A tyrosine sits on a strand of the bacterial cell division protein ZapA, offering a binder both an aromatic ring to lean on and a backbone to hydrogen-bond with. Beside that strand, helices present a largely nonpolar surface.

The ZapA target sequence: MDKNIVEVIIGGQIYKIQGEESGEHIKQVAEKINKNYEEIRNSKNSARYSTVQIAMLVAMNMADSAIKIEQELKECIVDLGKCETENMALLERIEELTLEIQELKTNRKLDIF

The starting minibinder, 63 residues long: SRVRVEVRGTEQQIAALILMAAAQGILPEEVHHDPDDDDSEAIYDLSSEGAERFREFARRLFN

This is the structural model for those sequences.
Amino acid sequence: MDKNIVEVIIGGQIYKIQGEESGEHIKQVAEKINKNYEEIRNSKNSARYSTVQIAMLVAMNMADSAIKIEQELKECIVDLGKCETENMALLERIEELTLEIQELKTNRKLDIF
Amino acid sequence: SRVRVEVRGTEQQIAALILMAAAQGILPEEVHHDPDDDDSEAIYDLSSEGAERFREFARRLFN
Repeated sequence: MDKNIVEVIIGGQIYKIQGEESGEHIKQVAEKINKNYEEIRNSKNSARYSTVQIAMLVAMNMADSAIKIEQELKECIVDLGKCETENMALLERIEELTLEIQELKTNRKLDIF
Repeated sequence: SRVRVEVRGTEQQIAALILMAAAQGILPEEVHHDPDDDDSEAIYDLSSEGAERFREFARRLFN
């Protein structure tokens, strides 16, 4: 795509957005935003909220999800690090045991069968 | 350092800014809507570096 200009619908309005992200990514962002926006707009209390207030509620929902996802990512990174450390320790132990087995096989061969 | 960035626009422009900025992890500190005036405002507390990028982002979004 020579120009990265994407038309998206946000809150019932069409915007032309040009940015560094791919057009597909920008459209996925708009879809997620509009889904939550429409859920709030279609609620029983929608008549009480301005478009800006609905946007703020959606922004708060996105922030809450981002915080939770960040916490989950941090936990996953810690778990990965633990697994990597354990994997290295196990590989070292396998090498040690392999050498020990070879020593025992050598000693057993010296014993008369 | 922190910078206070105030963006004014129509209700629809400010709603779009809030939503698109939130997708970038940027939330407004204050949001004001005047139902009598069709004039809305979002106020952000940003780093100096973030403020310059945010002003350009908002400028492009509104054009």

The tyrosine is ZapA's Tyr15, and the binder's Gln12 hydrogen-bonds to it through the backbone. Much of the binder's first helix lies across the neighboring surface. All structures and binding effects here are computed predictions, not measurements. Each trial makes swaps in the incumbent, the best design so far. Swapped residues always belong to the binder, and the residues they touch belong to ZapA.

## Trial 1

M20N/E30F replaces Met20, a first-helix residue resting on ZapA's Ile10 and Ile17, and Glu30, a strand residue with no consistent contact. The variant comes out behind in the prediction and has no reliable placement on the target. Asparagine, short and polar, is probably a poor partner for isoleucines, though Phe30 may contribute.

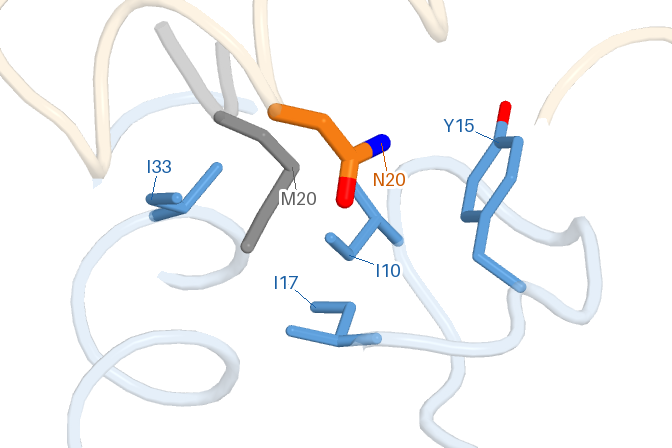
M20N near ZapA's Ile10, Tyr15, Ile17 and Ile33, with the old side chain gray, the new one orange and target residues blue. Dashes in these pictures mark polar contacts in a single prediction; the discussion ignores those that don't recur across predictions.

## Trial 2

In E11L/R60G, the first swap removes Glu11, which lies against Thr51 and Val52 and hydrogen-bonds to Thr51's backbone. The second removes Arg60, which grazes Gln18 from the second helix. Predicted binding is weaker, and the binding geometry is uncertain. Losing the acidic group may matter, and glycine may loosen the helix.

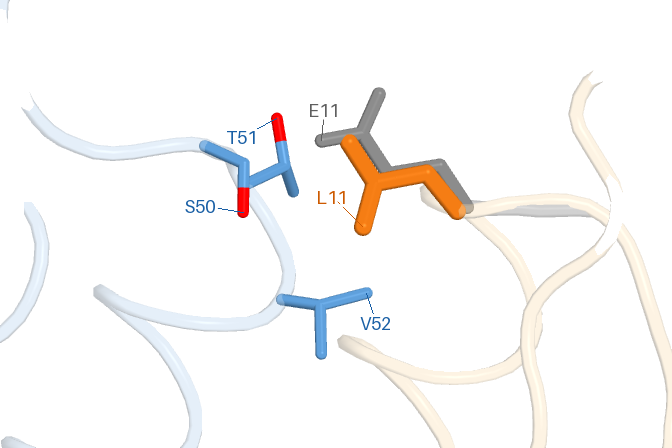
E11L, overlaid on the earlier pose, beside ZapA's Ser50, Thr51 and Val52.

## Trial 3

A16Q/L19P alters the first helix at Ala16, which touches Tyr15, and Leu19, which nestles among Ile10, Ile33, Ala55 and Val58. The predicted effect is negative, with no trustworthy arrangement of the chains. Proline is the likelier cause, since it cannot donate the backbone hydrogen bond a helix needs.

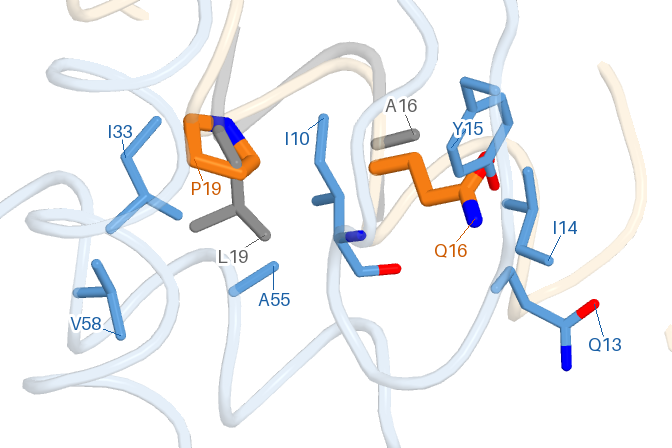
A16Q/L19P, overlaid on the earlier pose, with ZapA's Ile10, Tyr15, Ile33, Ala55 and Val58.

## Trial 4

Ala15 lies against Thr51 and Val52, while Leu27 reaches Ala59 from a loop. Swapping them, A15P/L27Q, is predicted to destabilize the complex, and the binder's position is unresolved. Proline could distort the contact helix, while glutamine brings a polar group to a nonpolar spot.

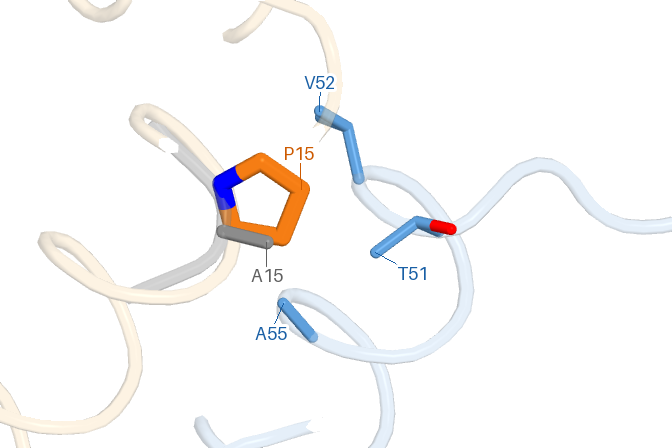
A15P, overlaid on the earlier pose, facing ZapA's Thr51, Val52 and Ala55.

## Trial 5

E11K/I18L reverses the charge of Glu11, next to Thr51 and Val52, and reshapes Ile18, which covers Ala55 from the first helix. The pair falls behind in the prediction, without a dependable pose. Leucine keeps the nonpolar character, so charge reversal is a plausible cause, but side-chain shape could also matter.

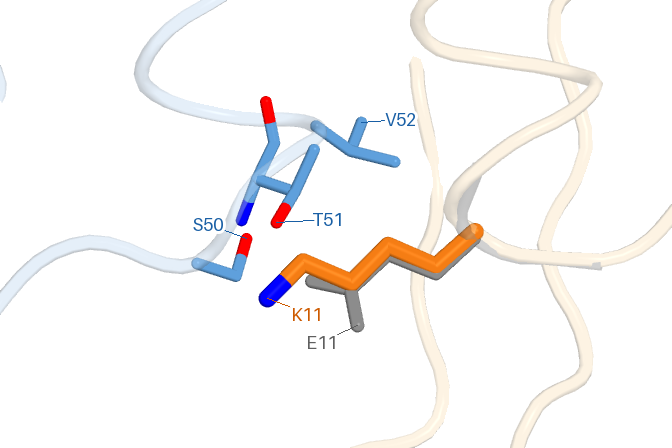
E11K, overlaid on the earlier pose, near ZapA's Ser50, Thr51 and Val52.

## Trial 6

I18T/R60K changes the isoleucine over Ala55 and the arginine that brushes Gln18. Binding is predicted to be weaker, and no clear docking emerges. Lysine preserves the charge, which points tentatively to threonine: it is smaller than isoleucine and adds a hydroxyl to a greasy contact.

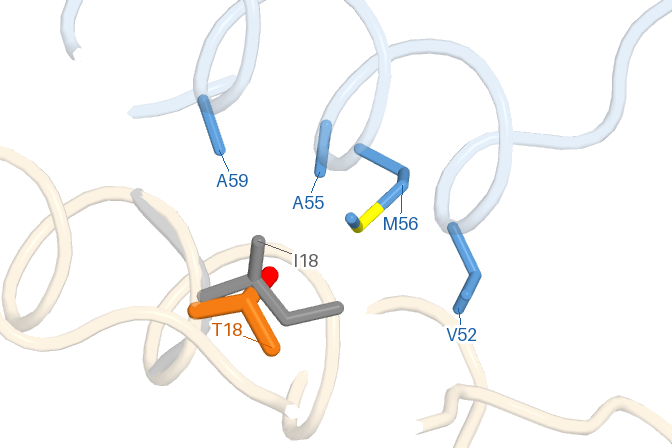
I18T, overlaid on the earlier pose, with ZapA's Val52, Ala55, Met56 and Ala59.

## Trial 7

E11W/L19N exchanges Glu11, at Thr51 and Val52, and Leu19, in the pocket of Ile10, Ile33, Ala55 and Val58. The predicted effect is negative, leaving the interface ill-defined. Burying asparagine's amide among hydrocarbon side chains is probably costly, and tryptophan removes the acid while adding bulk.

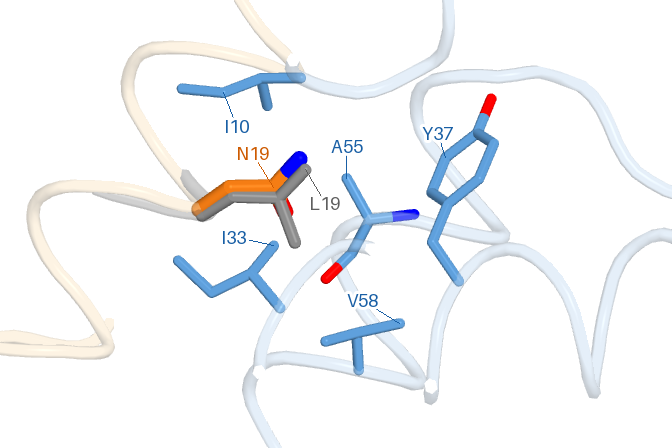
L19N, overlaid on the earlier pose, among ZapA's Ile10, Ile33, Tyr37, Ala55 and Val58.

## Trial 8

A22I/R60S enlarges Ala22, which meets Ala59 and Met62 from the first helix, and shortens Arg60 near Gln18. This variant trails the incumbent in the prediction and cannot be placed with confidence. Where alanine meets alanine the helices are likely close, so isoleucine may not fit.

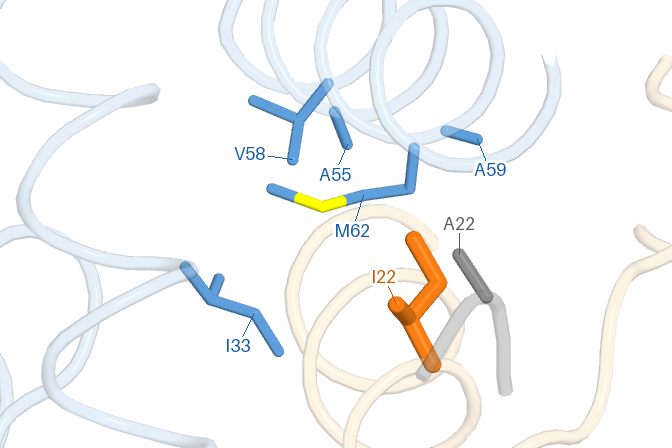
A22I with ZapA's Ala55, Val58, Ala59 and Met62.

## Trial 9

A16G/L19M trims the alanine on Tyr15 and replaces the leucine among Ile10, Ile33, Ala55 and Val58. The design comes out ahead in the prediction and becomes the incumbent.

Met19 keeps leucine's partners and also reaches ZapA's Tyr37, while Gly16 only skims Tyr15. Methionine's longer, flexible, nonpolar chain probably fills the pocket better. Glycine might let the helix settle closer, and the two effects cannot be separated.

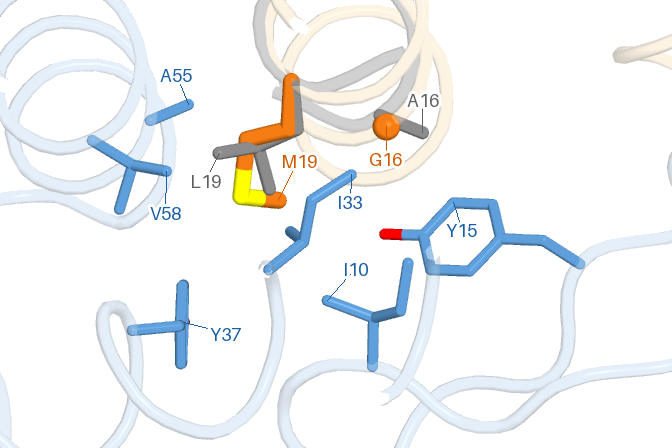
A16G/L19M with ZapA's Ile10, Tyr15, Ile33, Tyr37, Ala55 and Val58.

## Trial 10

S40I/E41Y changes neighbors on the binder's third strand: Ser40, in faint contact with Val52, and Glu41, with no lasting partner. The swaps are predicted to stabilize the complex, and both are carried forward.

Ile40 now rests against Val52, while Tyr41 has no consistent target contact either. The added nonpolar contact is the simplest explanation, although both new residues suit strands and could support the fold.

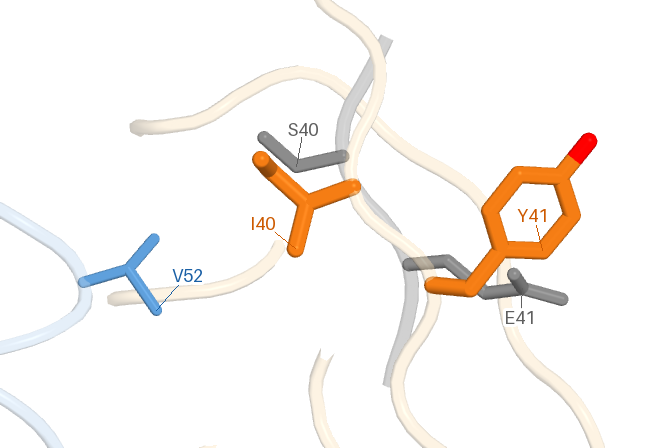
S40I/E41Y with ZapA's Val52.

## Trial 11

A15S/L27F adds a hydroxyl to Ala15, against Thr51 and Val52, and puts a ring in place of Leu27, on Ala59. Predicted binding is much weaker, with no convincing pose. Serine is more polar and less helix-friendly than alanine, and phenylalanine may be awkward in the loop.

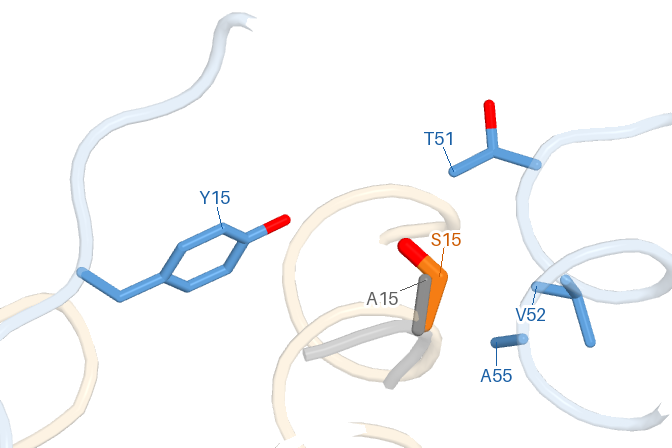
A15S near ZapA's Tyr15, Thr51, Val52 and Ala55.

## Trial 12

Pro28 contacts Met56 from the loop, and Leu61 contacts Tyr15 from the second helix. With P28K/L61F, the predicted effect is strongly negative and the placement becomes doubtful. Lysine gives up proline's rigidity and compact nonpolar ring, while phenylalanine may crowd the target's strand.

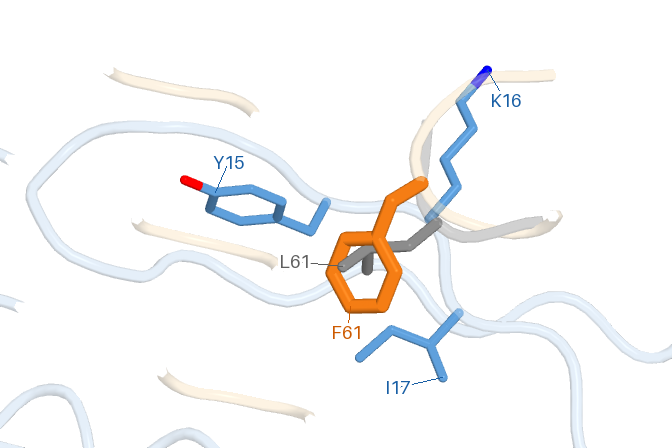
L61F, overlaid on the earlier pose, beside ZapA's Tyr15, Lys16 and Ile17.

## Trial 13

I18F/P28V replaces Ile18, now touching Ala55 and Met56, and Pro28, also on Met56. The variant comes out far behind in the prediction and lacks a reliable binding mode. Both newcomers are hydrophobic, which suggests that shape or loop rigidity matters here as well.

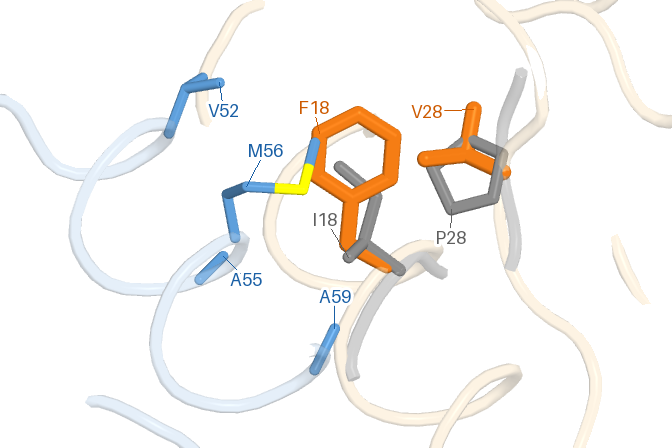
I18F/P28V with ZapA's Val52, Ala55, Met56 and Ala59.

## Trial 14

E11M/L27Y takes the acid away from Thr51 and Val52 and the leucine from Ala59. It is predicted to destabilize the complex greatly, and the docking is uncertain. Either an uncharged position 11 or a ring at 27 could be responsible, as both have appeared in earlier losing pairs.

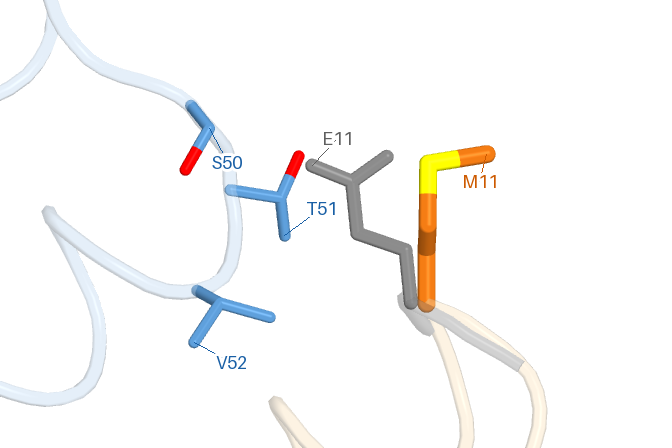
E11M, overlaid on the earlier pose, near ZapA's Ser50, Thr51 and Val52.

## Trial 15

A22R/L27Y swaps Ala22 and Leu27, both in contact with Ala59. Binding is predicted to be far weaker, and no arrangement can be trusted. Larger, more polar side chains converging on a small nonpolar residue probably hold the surfaces apart.

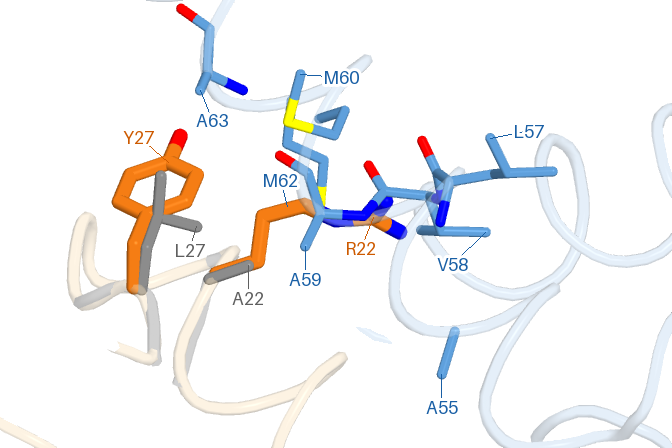
A22R/L27Y, overlaid on the earlier pose, around ZapA's Val58, Ala59, Met62 and Ala63.

## Trial 16

A15R/G16I enlarges Ala15, against Thr51 and Val52, and Gly16, which lightly touches Tyr15. The predicted effect is sharply negative, and the binder has no settled position. This stretch of helix appears to run too close to ZapA to admit long or branched side chains.

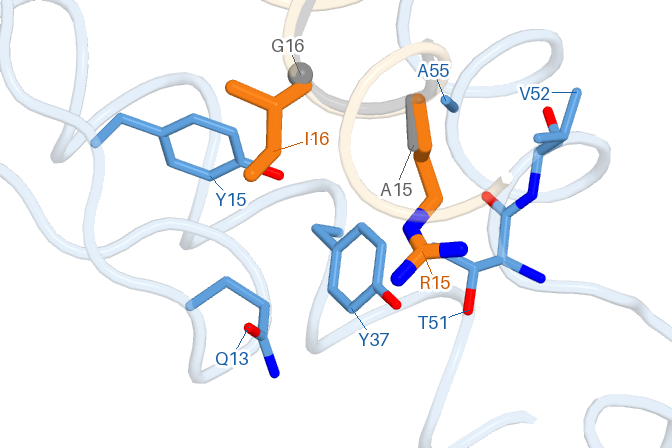
A15R/G16I, overlaid on the earlier pose, with ZapA's Gln13, Tyr15, Thr51 and Val52.

## Trial 17

I18A/R60K shrinks Ile18, on Ala55 and Met56, and replaces Arg60, which now lies against Gln18. The design lands far behind in the prediction, with an unreliable pose. Alanine likely leaves a gap, though lysine is never tested apart from a swap at position 18.

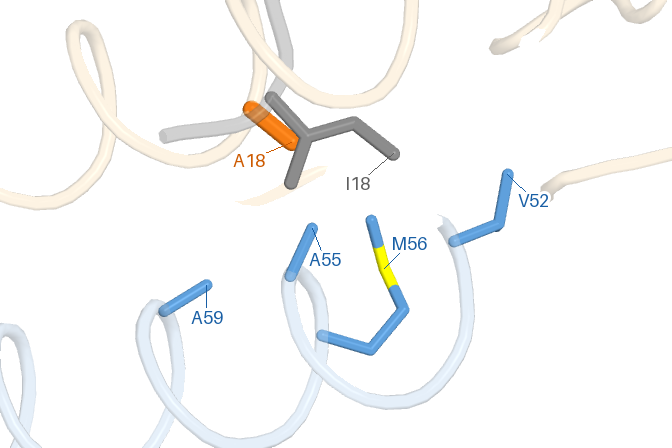
I18A facing ZapA's Val52, Ala55, Met56 and Ala59.

## Trial 18

E11D/R60I shortens Glu11, with its hydrogen bond to Thr51 and contact with Val52, and replaces Arg60 on Gln18. Predicted binding is much stronger, and both swaps are kept.

Ile60 spans ZapA's Ile5, Lys16 and Gln18. The binder's Phe57 and Leu61 gain contact with Ile17, and its Ile14 regains Val52, while Leu27 leaves Ala59. Asp11 only brushes Thr51 and Val52, so the old hydrogen bond appears dispensable. Isoleucine may draw the second helix onto the target's strand, but aspartate could also help by allowing that shift.

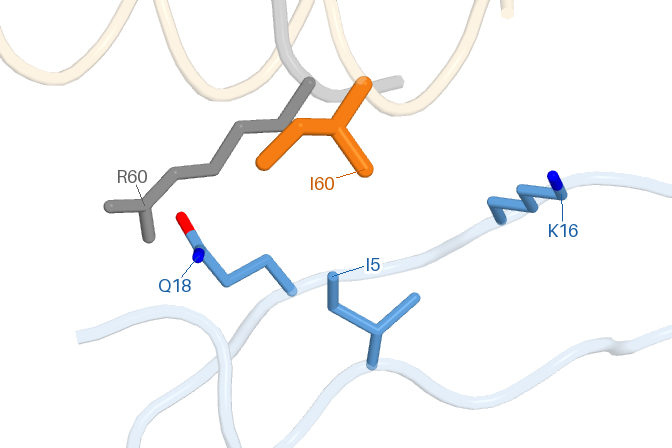
R60I with ZapA's Ile5, Lys16 and Gln18.

## What ZapA wants from a binder

The best design overall carries E11D/A16G/L19M/S40I/E41Y/R60I. It comes out far ahead of the start in the prediction, with a confidently modelled interface.

Its sequence: SRVRVEVRGTDQQIAGLIMMAAAQGILPEEVHHDPDDDDIYAIYDLSSEGAERFREFARILFN

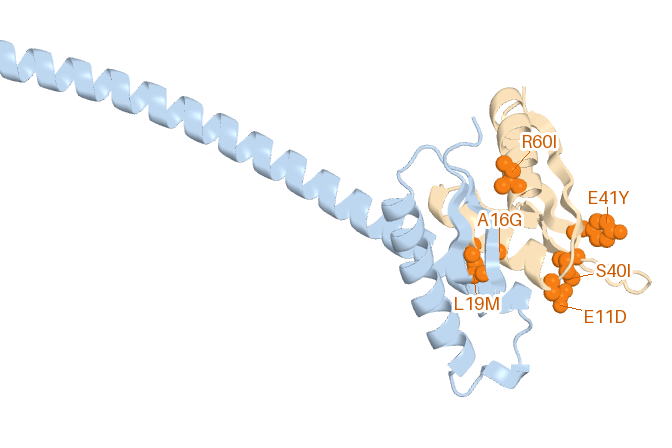
The final complex, with ZapA pale blue, the binder pale orange and side chains that differ from the start as orange spheres.

Every trial pairs swaps, so preferences at single positions are inferences. The predictions favor a first helix with small residues where it approaches closely, at 15, 16 and 22, and fitted nonpolar ones between them. These are Ile18 over ZapA's Ala55 and Met56, Met19 in the pocket reaching Tyr37, and Met20 on Ile10 and Ile17.

Around that core, they favor the binder's Ile14 and Ile40 on Val52 and its Pro28 on Met56. The target's strand is best met by nonpolar Phe57, Ile60 and Leu61, with backbone hydrogen bonds from Gln12 to Tyr15 and from Leu61 to Lys16. Position 11 is acidic in every incumbent, although its final contact is slight.

The predictions disfavor proline within the first helix, polar residues at 18, 19 or 20, and added bulk at 15, 16 or 22. Rings at 18, 27 or 61 also appear only in designs predicted to bind more weakly.